Mutational analysis of an antibody Fv against a bacterial DUF5329 domain-containing protein

The starting design is an antibody Fv that sits against a largely helical surface of its target, a bacterial DUF5329 domain-containing protein. All structures and binding outcomes described here are computed predictions, not measurements.

Target sequence: MLMILSFHTSCFAGTTEEIASLLLFVEQSGCTFIRNGKHYDAPEARKHIAKKYNYFKDRIHTAEEFIHYSATKSTMSGQPYRVVCNGEGMTSSDWLLAELDKVRTTILEEDHETPDNNTDD

Starting design: VH: EVQLVESGGGLIQPGGSLRLSCAASGLTISEYPMHWVRQAPGKGLEWVSVLNDDGDTNYADSVKGRFTISRNNSKNTLYLQMNSLRAEDTAIYYCARVYSLRDVSWGQGTLVTVSS VL: DIQMTQSPSSVSASVGDRVTITCRASQGVDLLVAWYQQKPGKAPQLLIYATDRLQSGVPPRFSGSGSGTDFTLTITSLQPEDFASYYCQQQDFDAPMTFGGGTKVEIK

Residues are numbered sequentially along each chain, not by an antibody scheme. Heavy-chain Val98, Ser100 and Leu101 of CDR-H3 and light-chain Phe93 of CDR-L3 gather around target Tyr55, and the last two also reach target Phe56. Salt bridges flank this patch, joining heavy-chain Asp53 to target Lys51 and heavy-chain Arg102 to target Asp58. Each mutant is made from, and compared with, the best design so far, called the parent.

1. The first mutant is heavy-chain Y32D/L101G. Heavy-chain Tyr32 in CDR-H1 only grazes target Asn54, whereas heavy-chain Leu101 lies against target Tyr55 and Phe56 and forms a backbone hydrogen bond with the former. Predicted binding is worse than that of the parent. The glycine hardly reaches target Tyr55, neighbouring CDR-H3 contacts are lost, and the aspartate merely brushes target Lys51. Removing the leucine probably uncovers the aromatic patch and loosens the loop, although either mutation may contribute.

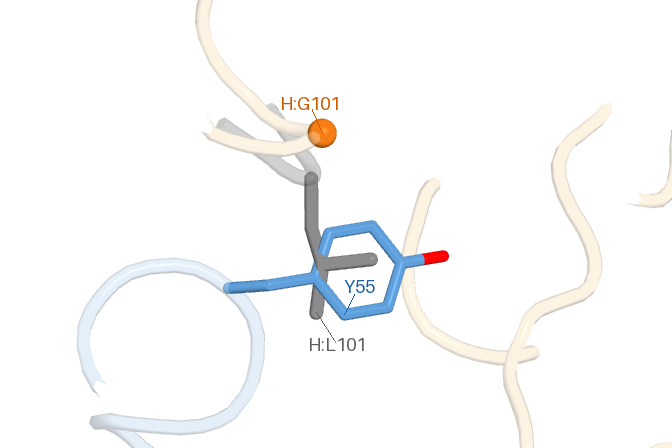
Heavy-chain L101G beside target Tyr55, with the parent laid onto the new pose and the old side chain in gray, the new residue in orange and the target in blue. Dashes in these pictures mark polar contacts in a single prediction; the description keeps to bonds found in a majority of the models.

2. Heavy-chain L101M/light-chain A95G alters the same leucine and a CDR-L3 alanine that skims target Met76. The pair is expected to raise affinity and becomes the parent. Heavy-chain Met101 keeps the backbone bond and both aromatic contacts, while light-chain Gly95 makes no steady contact. A flexible methionine may fit the rings better, or glycine may relax CDR-L3; the contacts do not settle which.

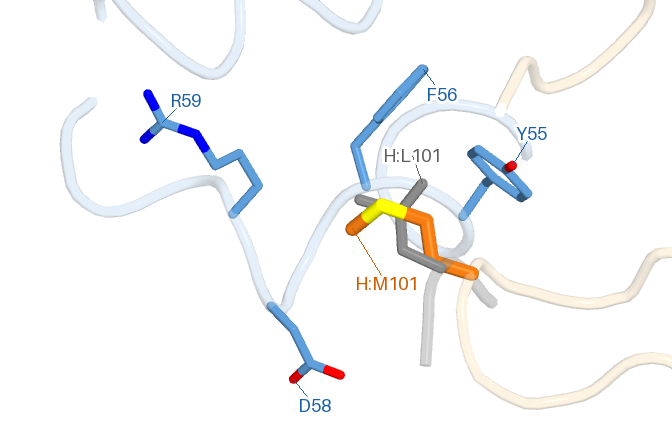
Heavy-chain L101M with target Tyr55, Phe56, Asp58 and Arg59.

3. Light-chain F93I replaces the ring that rests on target Lys51, Lys52 and Tyr55. This form is predicted to grip the target less tightly. Isoleucine reaches the same residues, so the loss probably reflects shape: a flat ring can cover a tyrosine and the aliphatic stems of lysines more fully than a smaller, branched side chain.

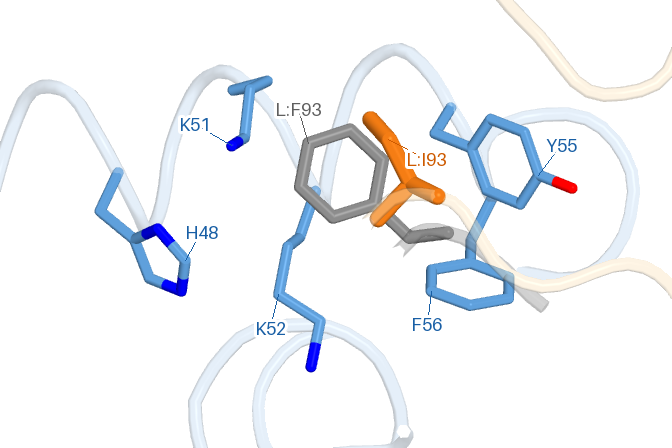
Light-chain F93I with target Lys51, Lys52, Tyr55 and Phe56.

4. Heavy-chain D56E/light-chain V33L lengthens a CDR-H2 acid paired with target Lys38 and changes a CDR-L1 residue with no steady contact. Binding is expected to be comparable, and the parent is retained. Glutamate preserves the salt bridge and leucine stays off the target, suggesting that either acid length serves here.

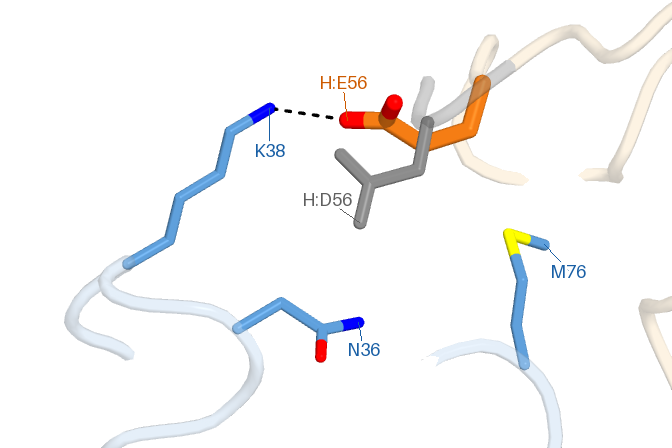
Heavy-chain D56E with target Asn36, Lys38 and Met76.

5. Heavy-chain Y32S removes a ring that, in this parent, only brushes target Lys51. The prediction classes it as affinity-reducing. Serine makes no steady contact, but so small a change at the interface does not explain the result. The tyrosine may instead support the binder's own loops.

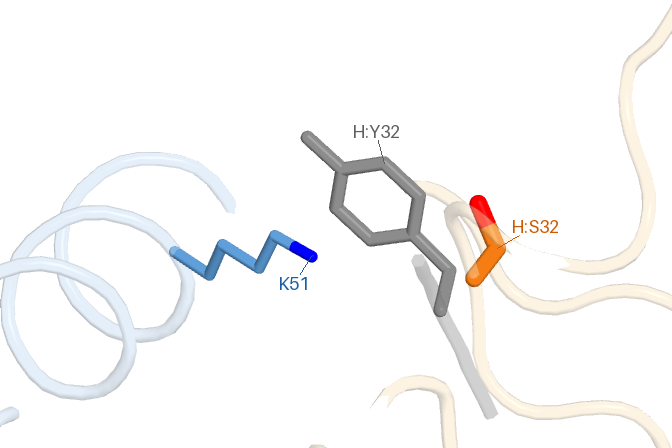
Heavy-chain Y32S near target Lys51.

6. Heavy-chain S100N/light-chain L32Y changes the serine against target Tyr55 and a CDR-L1 leucine against target Phe56. Modelled with the target, this mutant appears to be a far weaker binder. No reliable pose emerges, so new contacts cannot be assigned. Asparagine may disturb CDR-H3, or tyrosine may crowd the aromatic patch.

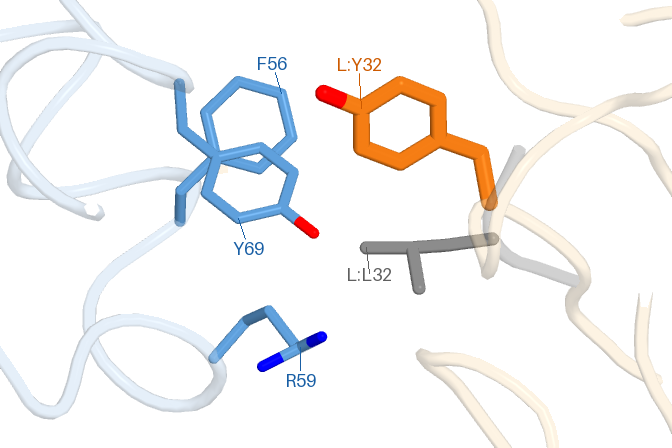
Light-chain L32Y laid onto the parent's pose, with target Phe56, Arg59 and Tyr69.

7. Heavy-chain D53P/light-chain R53Y replaces the acid paired with target Lys51 and a CDR-L2 arginine that hydrogen-bonds to the backbone of target Asp58. Predicted binding is on par with that of the parent, which stays. Proline loses the salt bridge, while tyrosine keeps the backbone bond and adds a hydrogen bond to target His61. Either the bridge is dispensable or the changes offset each other.

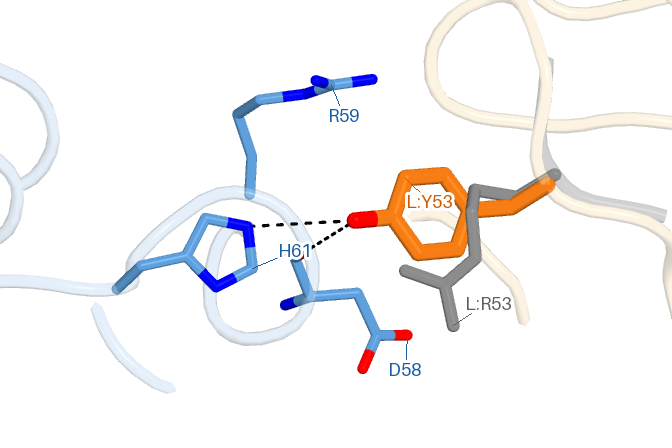
Light-chain R53Y with target Asp58, Arg59 and His61.

8. Heavy-chain S100F/light-chain D92T alters the serine against target Tyr55 and a CDR-L3 aspartate that hydrogen-bonds to target Thr75 and, through its backbone, to target Tyr55. The mutations are expected to leave affinity intact and are not carried forward. Phenylalanine lies against target Asn54 instead. Threonine keeps the backbone bond and still touches target Thr75, without hydrogen-bonding to it. Neither original side chain seems essential in this combination.

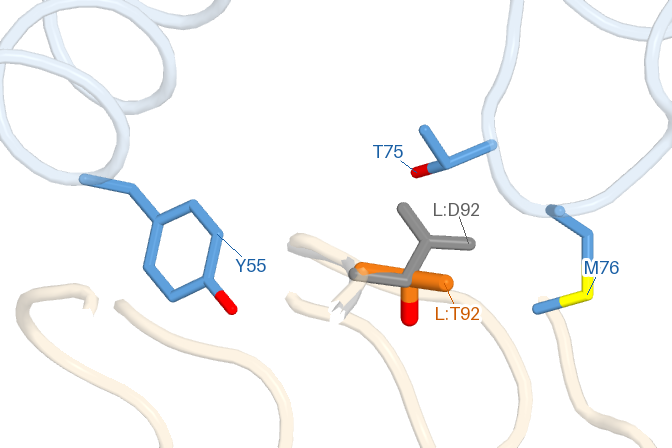
Light-chain D92T with target Tyr55, Thr75 and Met76.

9. Light-chain L32N puts an amide in place of the leucine against target Phe56. This form is predicted to hold the target about as tightly, leaving the parent unchanged. Asparagine maintains that contact and hydrogen-bonds to target Arg59, which may compensate for the lost hydrophobic surface.

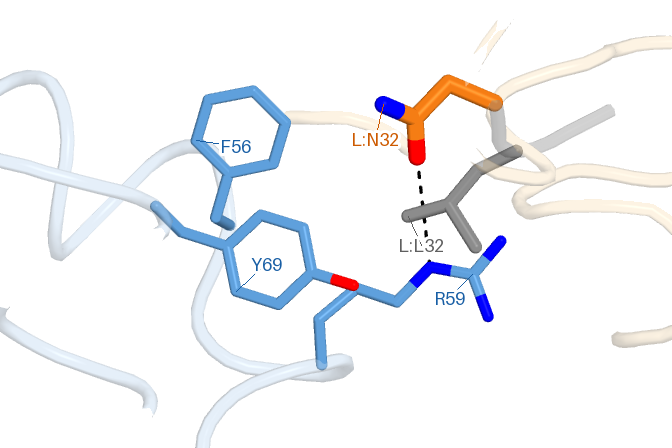
Light-chain L32N with target Phe56, Arg59 and Tyr69.

10. Heavy-chain V98I/light-chain Y49F enlarges the valine touching target Tyr55 and removes the hydroxyl from a framework tyrosine touching target Asp58. If both are made, binding is expected to be comparable, so neither is adopted. Each new residue keeps the same partner, suggesting that there is room for the extra carbon and little need for the hydroxyl.

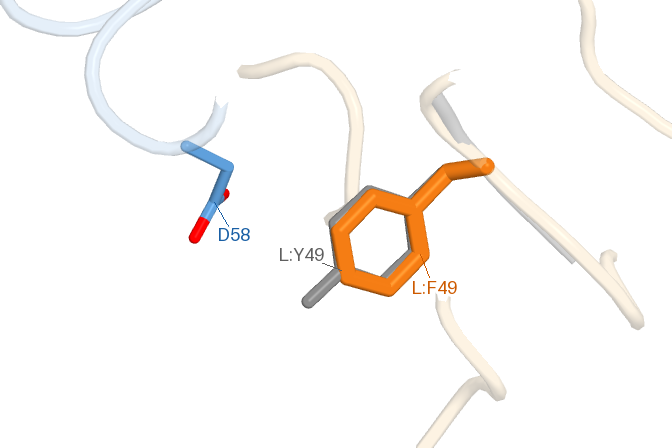
Light-chain Y49F beside target Asp58.

11. Heavy-chain T57N/M101F changes a CDR-H2 threonine with no steady contact and the methionine covering target Tyr55 and Phe56. Its predicted classification is affinity-reducing. Asparagine remains off the target, while phenylalanine keeps the existing contacts and extends to target Asp58 and Arg59. The rigid ring may fit poorly despite touching more, though an indirect effect of heavy-chain T57N cannot be excluded.

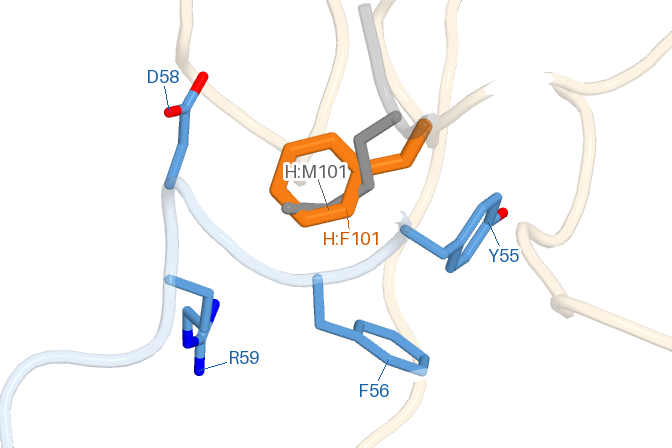
Heavy-chain M101F with target Tyr55, Phe56, Asp58 and Arg59.

12. Heavy-chain D53G/S100N replaces the acid paired with target Lys51 and the serine against target Tyr55. In the modelled complex, this mutant seems a far weaker binder, and its placement is too uncertain to show contacts. Heavy-chain S100N is shared with mutant 6 and is the likelier cause, although it is never tested alone. Since phenylalanine is tolerated there in mutant 8, altered loop conformation is more plausible than simple crowding.

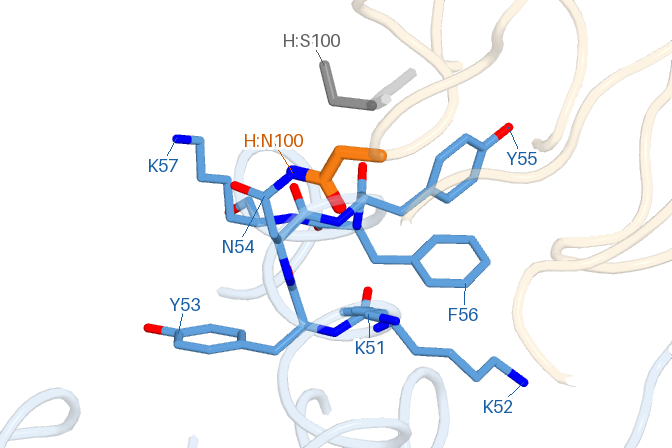
Heavy-chain S100N laid onto the parent's pose, with target residues Lys51 through Lys57.

13. Heavy-chain D54E adds a methylene to a CDR-H2 acid that forms a salt bridge with target Arg35. Predicted binding is far better than that of the parent, and this mutant takes its place. Glutamate retains the bridge, lies against and hydrogen-bonds to target Tyr40, and makes a backbone hydrogen bond to target Lys38. Heavy-chain Val50 and Asn52 also meet target Met76. The longer side chain probably lets CDR-H2 settle against the target's strands while keeping its charge paired.

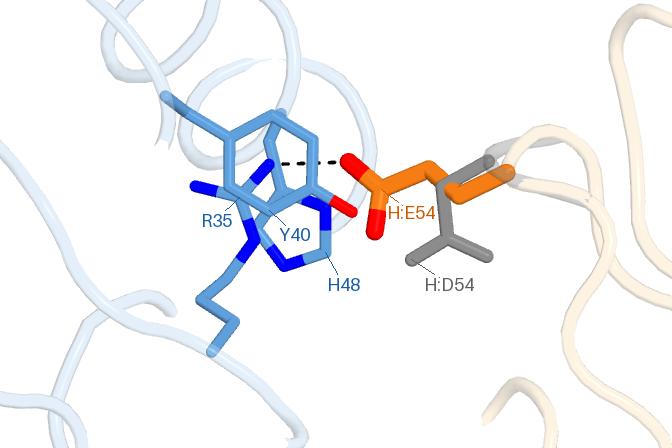
Heavy-chain D54E with target Arg35, Tyr40 and His48.

14. Heavy-chain N58D/M101L changes a CDR-H2 asparagine that grazes target Met76 and restores leucine in place of the methionine on target Tyr55 and Phe56. Affinity is expected to remain about the same, and the parent is kept. Aspartate now rests on target Met76 as heavy-chain Val50 loses that contact. Leucine covers both rings and makes a backbone bond to target Tyr55 that this parent lacks. Methionine therefore has no clear advantage over leucine in this setting.

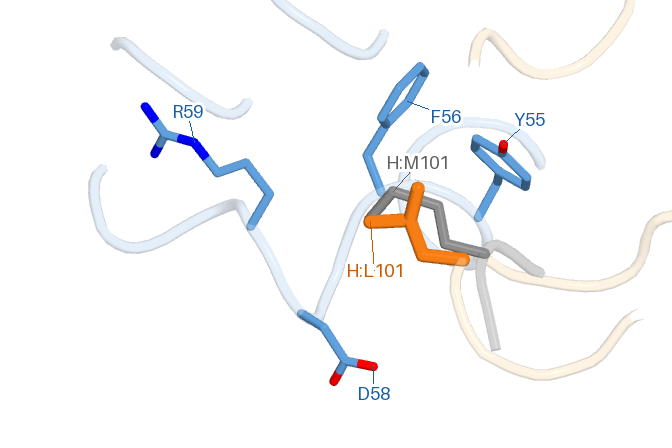
Heavy-chain M101L with target Tyr55, Phe56, Asp58 and Arg59.

15. Light-chain L32E introduces an acid where leucine now touches target Phe56 and Arg59. This form is predicted to grip about as tightly and is not carried forward. Glutamate gives up the aromatic contact and forms a salt bridge with target Arg59, apparently an even exchange.

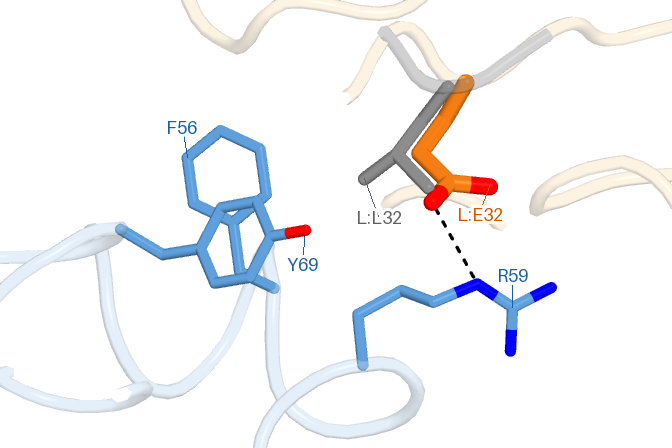
Light-chain L32E with target Phe56, Arg59 and Tyr69.

The best design overall is mutant 13, carrying heavy-chain D54E/L101M and light-chain A95G. It is predicted to bind far better than the starting design, and its interface is modelled with confidence.

Final design: VH: EVQLVESGGGLIQPGGSLRLSCAASGLTISEYPMHWVRQAPGKGLEWVSVLNDEGDTNYADSVKGRFTISRNNSKNTLYLQMNSLRAEDTAIYYCARVYSMRDVSWGQGTLVTVSS VL: DIQMTQSPSSVSASVGDRVTITCRASQGVDLLVAWYQQKPGKAPQLLIYATDRLQSGVPPRFSGSGSGTDFTLTITSLQPEDFASYYCQQQDFDGPMTFGGGTKVEIK

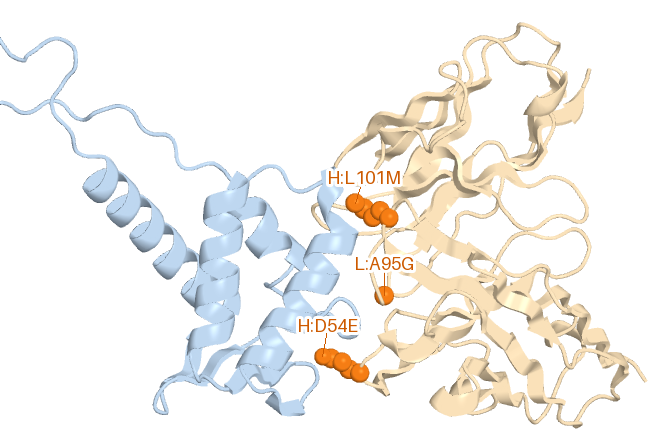
The final complex, with the target in pale blue, the binder in pale orange and the side chains that differ from the start as orange spheres.

Against this target, the predictions favor hydrophobic cover for target Tyr55 and Phe56: an aromatic ring at light-chain 93, methionine or leucine at heavy-chain 101, and valine or isoleucine at heavy-chain 98. They also favor acids facing the neighbouring basic residues, above all glutamate at heavy-chain 54, which reaches both target Arg35 and Tyr40. Either acid suits heavy-chain 56 opposite target Lys38, and heavy-chain Glu31 pairs with target Lys47 and Lys51, though it is never varied. The edge near target Asp58 and Arg59 is more permissive, accepting leucine, asparagine or glutamate at light-chain 32.

The predictions disfavor isoleucine at light-chain 93 and small polar replacements for heavy-chain Tyr32. On the evidence of paired mutations only, they also argue against glycine or phenylalanine at heavy-chain 101 and, most strongly, asparagine at heavy-chain 100.